Q: The target is a MarR family transcriptional regulator from Coriobacteriales. Its sequence is MCTIIGDESSETLPNGSAATTGANASDSPEDALARRLLAGLGYCGHFMHFHGGGRSGKAPIICLIAKHGGQMSQQELGSFFELKPGSLSEVLAKIETAGLIERTRNPEDRRQLTIRLTEKGIAEAARDQEERILFRRRAFDCLTVEEQEQLAEMLEKIRTRWEELA

The starting minibinder, 75 residues long, is EDFSIYDLGDSEEGIRLGFRLFALQMVRWFGPDDLSVEEQRRIVQSRARSRSLRRRFFFGREASRNPSLSRSLFQ

Here is the predicted structure of the unmutated complex.
Amino acid sequence: MCTIIGDESSETLPNGSAATTGANASDSPEDALARRLLAGLGYCGHFMHFHGGGRSGKAPIICLIAKHGGQMSQQELGSFFELKPGSLSEVLAKIETAGLIERTRNPEDRRQLTIRLTEKGIAEAARDQEERILFRRRAFDCLTVEEQEQLAEMLEKIRTRWEELA
Amino acid sequence: EDFSIYDLGDSEEGIRLGFRLFALQMVRWFGPDDLSVEEQRRIVQSRARSRSLRRRFFFGREASRNPSLSRSLFQ
Repeated sequence: MCTIIGDESSETLPNGSAATTGANASDSPEDALARRLLAGLGYCGHFMHFHGGGRSGKAPIICLIAKHGGQMSQQELGSFFELKPGSLSEVLAKIETAGLIERTRNPEDRRQLTIRLTEKGIAEAARDQEERILFRRRAFDCLTVEEQEQLAEMLEKIRTRWEELA
Repeated sequence: EDFSIYDLGDSEEGIRLGFRLFALQMVRWFGPDDLSVEEQRRIVQSRARSRSLRRRFFFGREASRNPSLSRSLFQ
């Protein structure tokens, strides 16, 4: 259940001793509380990046192609990411080597490469969606529904304030 | 097997692609489920965010001169 969360966090620095050896911040009670809050938010972001699929190199691309009906031109992909036409070549080669896409010349315009999901690519895109759904269903089950609602309200206040400060 | 956005090399183009792949994944996993491809593209391609982060937005310095510029990072 909490395997995604617990295995990686048990050795992180809840101990303030390590933080105080790097002592760059004021030690006021307000600053100490702010550091606790930012550490909590930072850990959650770190977890989503490393364990919730955020560092995936393939998932955003194959899922985008799936949303486009299972195929896209390489030019459309480059335009989506605002990258030069050749900038995706290495990544697409890795995804093709993994068996998730095929690249073929467009028979009506041989200058265009068509990127199409394989059956394996379709299955992997579906798996990413299933993992996303499972994460949402379990991510907050350590809290009551009332606590989840209160947290959502507090995060919205923080988001609004941070947008004002940016 | 999945590869990481960190396996894209350390060139400027590789780093930029990794950042945009990360942004798309975050929108897909944690944003609304019903976003169209066009809406996802707009979020990933935010011009104000890209220009603000690289040239003008240095956590307060440029924003203090133009605070409204920052509000368009996700539009």

Where does it sit?

A: Its first helix lies against a largely helical site, with a hydrophobic patch around target Pro60, Phe80 and Phe81 and charged residues nearby. These structures and binding effects are model predictions, so experiments might show otherwise.

Q: What happens on changing binder tyrosine 6 to lysine, arginine 28 to tyrosine and proline 67 to leucine?

A: Predicted binding is weaker. In the parent sequence, Tyr6 hydrogen-bonds to target His49, Arg28 forms a salt bridge with target Asp128, and Pro67 has no steady partner. The candidate cannot be placed reliably, so its new contacts are unknown.

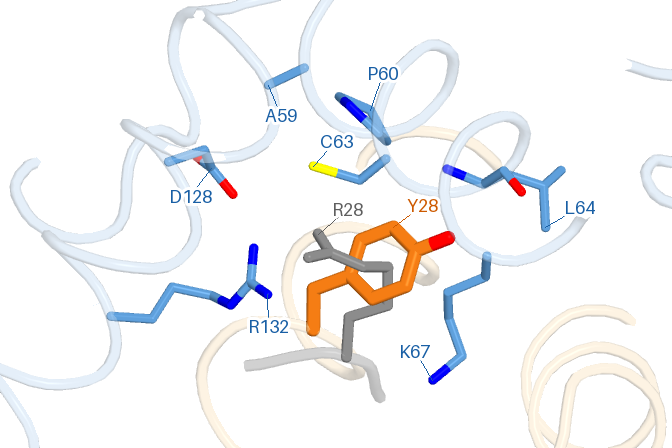
Binder arginine 28 (gray) to tyrosine (orange), with target residues including Cys63, Asp128 and Arg132 in blue. Throughout, dashed lines are the polar contacts of just the one model drawn; a bond that most other predictions lack is treated as absent in the text.

Q: And arginine 16 to tyrosine, tryptophan 29 to glutamine and leucine 35 to aspartate?

A: These are predicted to destabilize the complex greatly, and the pose is uncertain. Binder Trp29 originally rests against target Arg132 and Phe135, a surface glutamine probably covers less well. The other changes, near target Leu83 and Lys67, may contribute.

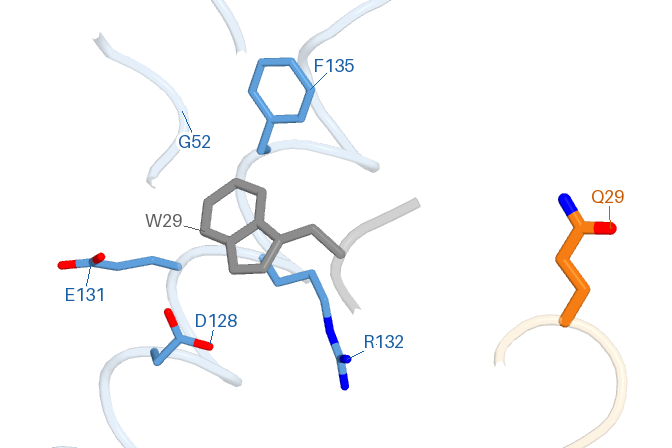
Tryptophan 29 to glutamine, overlaid on the parent's pose beside target Asp128, Arg132 and Phe135.

Q: What about serine 4 to glutamate, leucine 24 to glutamine and glutamine 45 to histidine?

A: This candidate has weaker predicted binding and no dependable placement. The parent's Leu24 nestles among target Pro60, Leu64, Phe80 and Phe81, plausibly a poor home for polar glutamine. Binder Gln45's hydrogen bonds to the target backbone are also at risk.

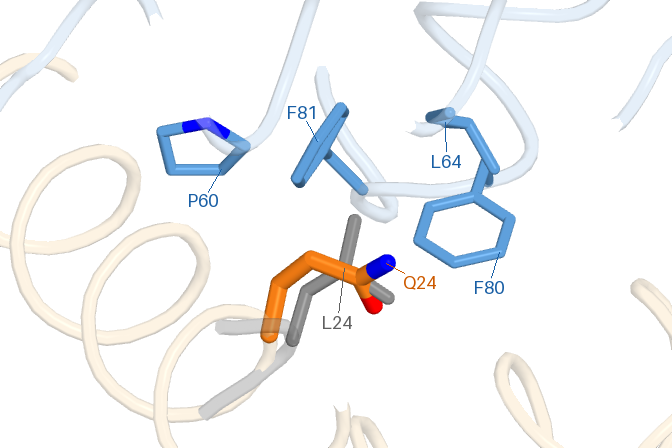
Leucine 24 to glutamine, with target Pro60, Leu64, Phe80 and Phe81.

Q: How about tyrosine 6 to phenylalanine, arginine 28 to phenylalanine and tryptophan 29 to arginine?

A: Together they are predicted to destabilize the complex. The new geometry is unresolved, but the phenylalanines lack the polar groups that engage target His49 and Asp128, and binder Arg29 might repel target Arg132.

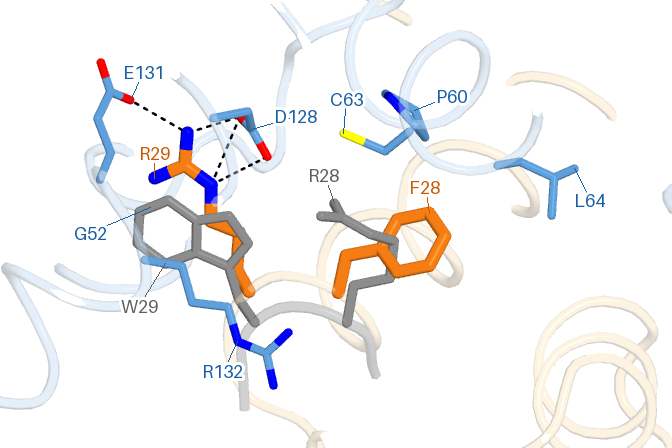
Tryptophan 29 to arginine and arginine 28 to phenylalanine, near target Cys63, Asp128 and Arg132.

Q: What comes of serine 70 to tyrosine and arginine 71 to glutamate?

A: Predicted binding is stronger, and this becomes the parent sequence. Neither old residue has a steady contact. Both replacements lie against target His46, and Glu71 hydrogen-bonds to target His46 and His51. Binder Phe74 also gains target Gly42 and Tyr43, suggesting that the fourth helix now provides another anchor.

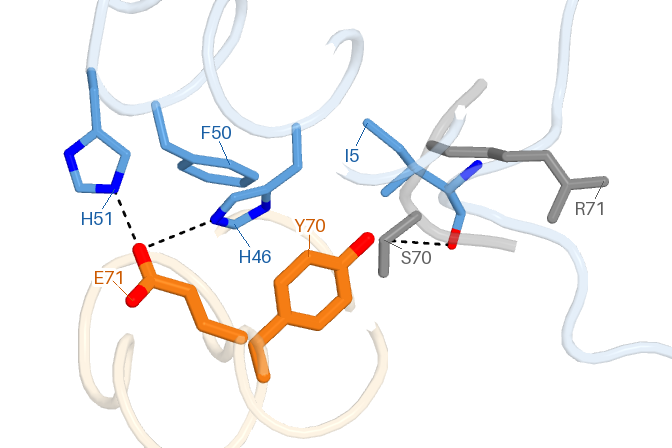
Serine 70 to tyrosine and arginine 71 to glutamate near target His46 and His51, with the old binder overlaid on the new pose.

Q: And arginine 28 to tyrosine with arginine 49 to lysine?

A: Predicted binding is essentially unchanged, so the parent sequence stays. Salt bridges to target Asp128 and Glu82 disappear, but binder Tyr28 adds packing against target Pro60, Lys67 and Arg132 and a hydrogen bond to the target's Leu64 backbone, which may compensate.

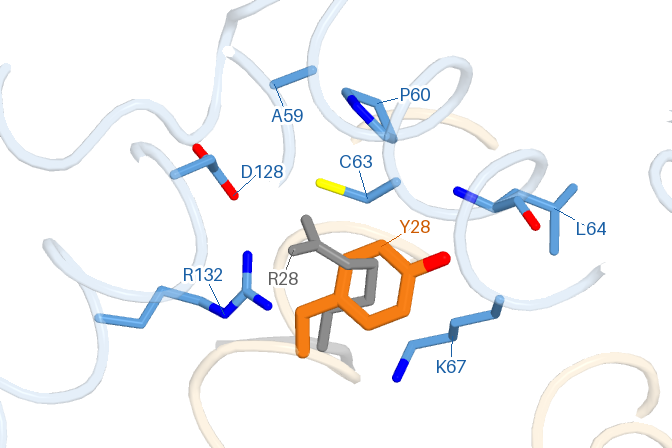
Arginine 28 to tyrosine, with target Pro60, Leu64, Lys67 and Asp128.

Q: What about leucine 21 to alanine, aspartate 33 to asparagine and phenylalanine 59 to methionine?

A: Predicted binding is much weaker, without a trustworthy pose. Alanine probably cannot fill binder Leu21's place against target Pro60, Ile61 and Phe81, and neutral asparagine cannot keep the salt bridges to target Arg132 and Arg136. Binder Phe59's contact with target Ile5 may also suffer.

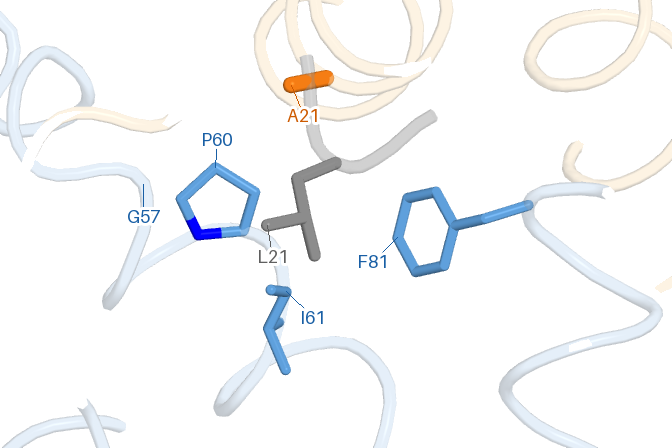
Leucine 21 to alanine, with target Pro60, Ile61 and Phe81.

Q: How do glutamate 13 to aspartate and arginine 28 to phenylalanine fare?

A: The pair is predicted to destabilize the complex. Binder Asp13 keeps the hydrogen bond to target Ser87, while Phe28 trades the salt bridge with target Asp128 for broader packing. Lacking tyrosine's hydroxyl may matter, though the accompanying changes differ.

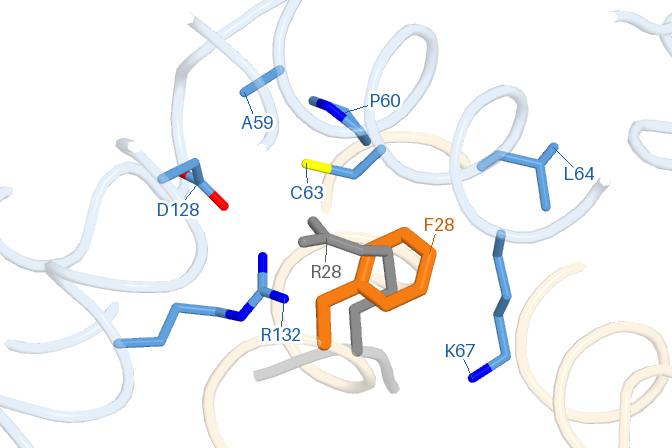
Arginine 28 to phenylalanine, with target Pro60, Leu64, Asp128 and Arg132.

Q: And phenylalanine 22 to alanine with arginine 28 to proline?

A: Far weaker binding is predicted, and the placement is unclear. Alanine removes a ring that meets target His49 and Gly54. Proline cannot pair with target Asp128 and may distort the binder's first helix.

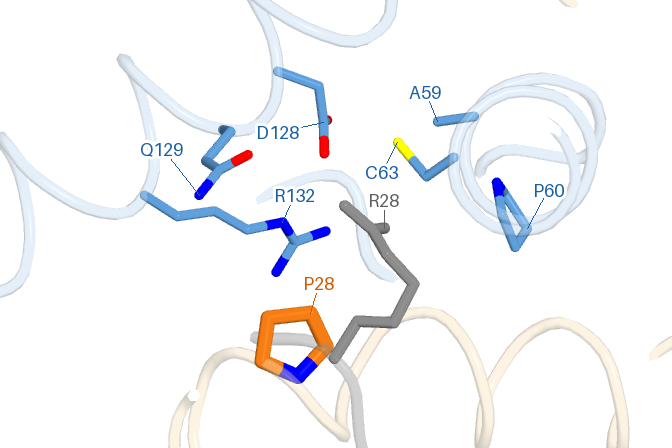
Arginine 28 to proline, with target Pro60, Cys63 and Asp128.

Q: What about aspartate 2 to glutamate and arginine 56 to tyrosine?

A: These are predicted to stabilize the complex greatly, and both enter the parent sequence. The contacts do not explain so large a gain. Binder residue 2 leaves target Ser56 and Lys58 and approaches the target's like-charged Glu124, while Tyr56, like the arginine before it, only grazes the target.

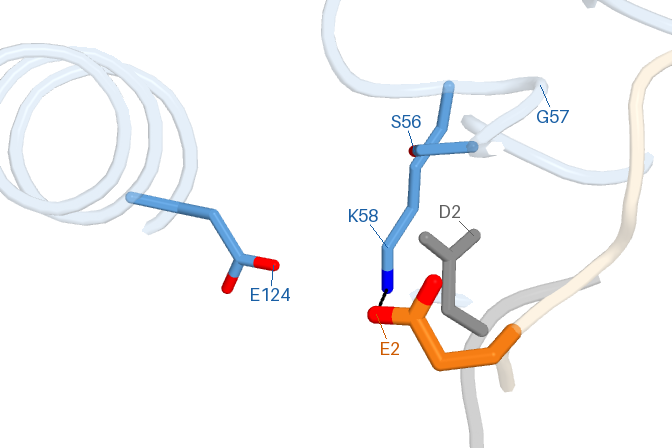
Aspartate 2 to glutamate, with target Ser56, Lys58 and Glu124.

Q: What follows from aspartate 33 to glutamate, arginine 41 to valine and arginine 49 to tyrosine?

A: Predicted binding becomes much weaker. Binder Glu33 keeps the salt bridge to target Arg136 but loses a backbone hydrogen bond to target Lys67, and Tyr49 gives up the bridge to target Glu82. Binder Val41 still touches target Phe80, but Gln40 and Val44 no longer do, suggesting a looser second helix.

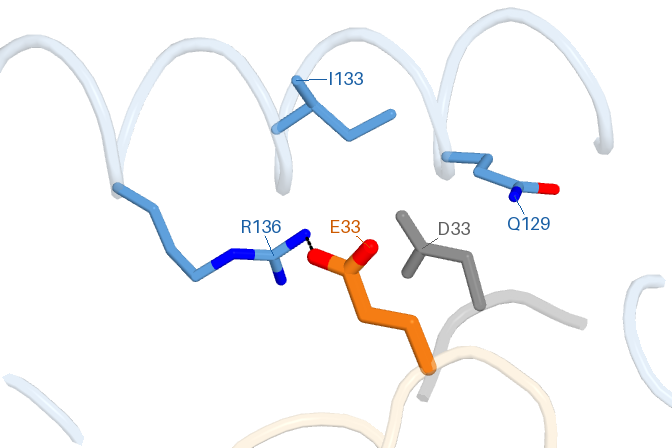
Aspartate 33 to glutamate, with target Gln129, Ile133 and Arg136.

Q: And phenylalanine 3 to tyrosine, leucine 24 to arginine and phenylalanine 30 to isoleucine?

A: They are predicted to destabilize the complex severely. Binder Tyr3 gains a hydrogen bond to target Ser56 but loses backbone pairing with target Gly57 and packing against Val91 and Ile95. Binder Arg24 loses target Phe81, and binder Ile30 loses target Met48. Poorer hydrophobic packing is a likely cause.

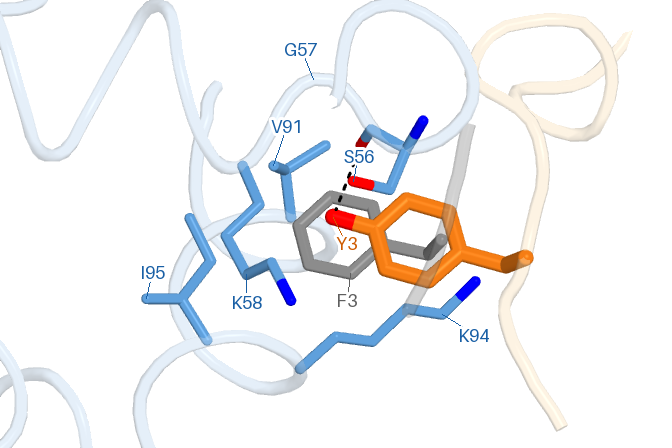
Phenylalanine 3 to tyrosine, with target Ser56, Gly57, Val91 and Ile95.

Q: How about glutamine 40 to glutamate and glutamate 71 to leucine?

A: Predicted binding is far weaker. Binder residue 40 swaps target Phe80 for a salt bridge with target Lys67, and Leu71 touches target Tyr43 as well as His46. These look reasonable, and losses elsewhere, including binder Trp29 against target Met48, offer only a partial explanation.

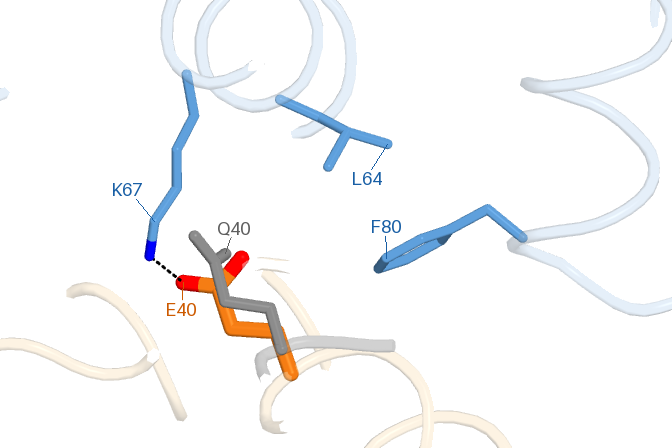
Glutamine 40 to glutamate, with target Leu64, Lys67 and Phe80.

Q: What about alanine 23 to leucine, arginine 47 to leucine and glycine 60 to leucine?

A: Stronger binding is predicted, making this the parent sequence. Where glycine only brushes target His49 and Phe50, binder Leu60 settles against both rings. That may supply the gain, although the other leucines, which have no steady target contact, could help indirectly.

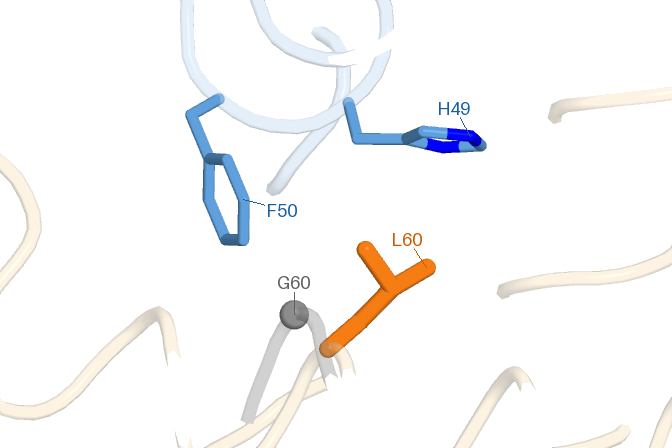
Glycine 60 to leucine, with target His49 and Phe50.

Q: And arginine 16 to glutamate with leucine 35 to arginine?

A: Predicted binding stays about level, and neither is kept. Binder residue 16 retains target Leu83 but loses its hydrogen bond to the target's Glu82 backbone. A new bond from binder Arg35's backbone to target Lys67 may offset that.

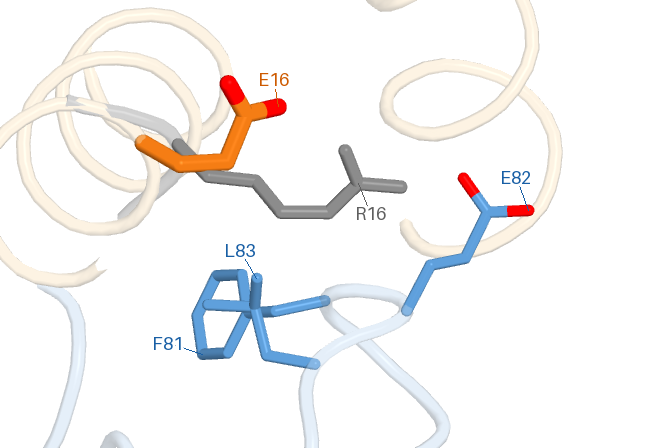
Arginine 16 to glutamate, with target Phe81, Glu82 and Leu83.

Q: What of arginine 41 to lysine and alanine 63 to phenylalanine?

A: There is little difference in predicted binding, so the parent sequence stands. Binder Lys41 keeps target Phe80 and adds a hydrogen bond to target Ser79, while Phe63 meets target Phe50 just as alanine does. Binder Gln25 loses a hydrogen bond to target Ser56, perhaps cancelling any gain.

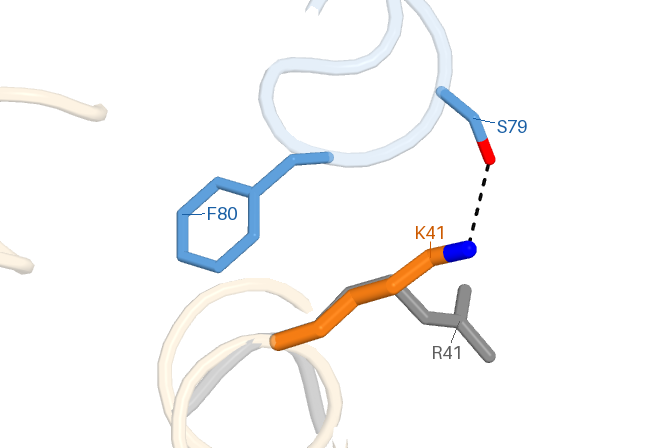
Arginine 41 to lysine, with target Ser79 and Phe80.

Q: Which candidate is best overall?

A: The one combining Glu2, Leu23, Leu47, Tyr56, Leu60, Tyr70 and Glu71. Its predicted binding is far stronger than at the start, with a confidently modelled interface. Its sequence is EEFSIYDLGDSEEGIRLGFRLFLLQMVRWFGPDDLSVEEQRRIVQSLARSRSLRRYFFFLREASRNPSLYESLFQ

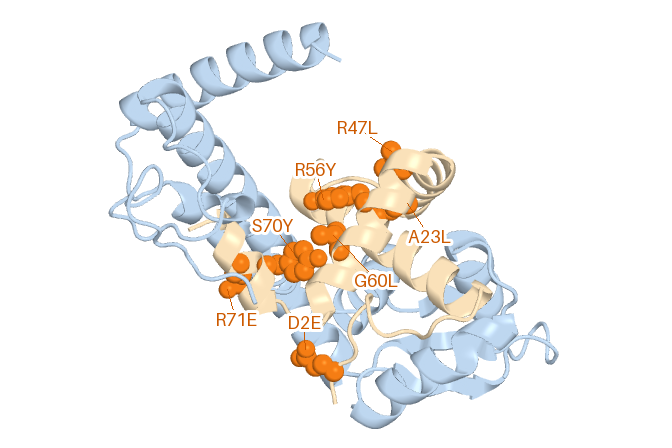
The final complex, with the target pale blue, the binder pale orange and the changed side chains as orange spheres.

Q: What does this target want from a binder?

A: The predictions favor a hydrophobic core: binder Phe3 against target Val91 and Ile95, binder Leu17, Leu21 and Leu24 around target Phe81, and binder Trp29 and Phe30 against target Met48. Around it they favor complementary charges, with binder Arg20 and Arg49 at target Glu82, binder Asp33 at target Arg136, and binder Arg28 at target Asp128, though Tyr28 with Lys49 is tolerated.

They also favor covering target Tyr43 through His51 with the binder's nonpolar Leu60 and Phe74 and hydrogen-bonding Tyr56 and Glu71. They disfavor candidates that shrink the core side chains or make them polar, put proline in the first helix, or loosen contact with target Phe80. Because every candidate combines changes, each position's individual role remains an inference.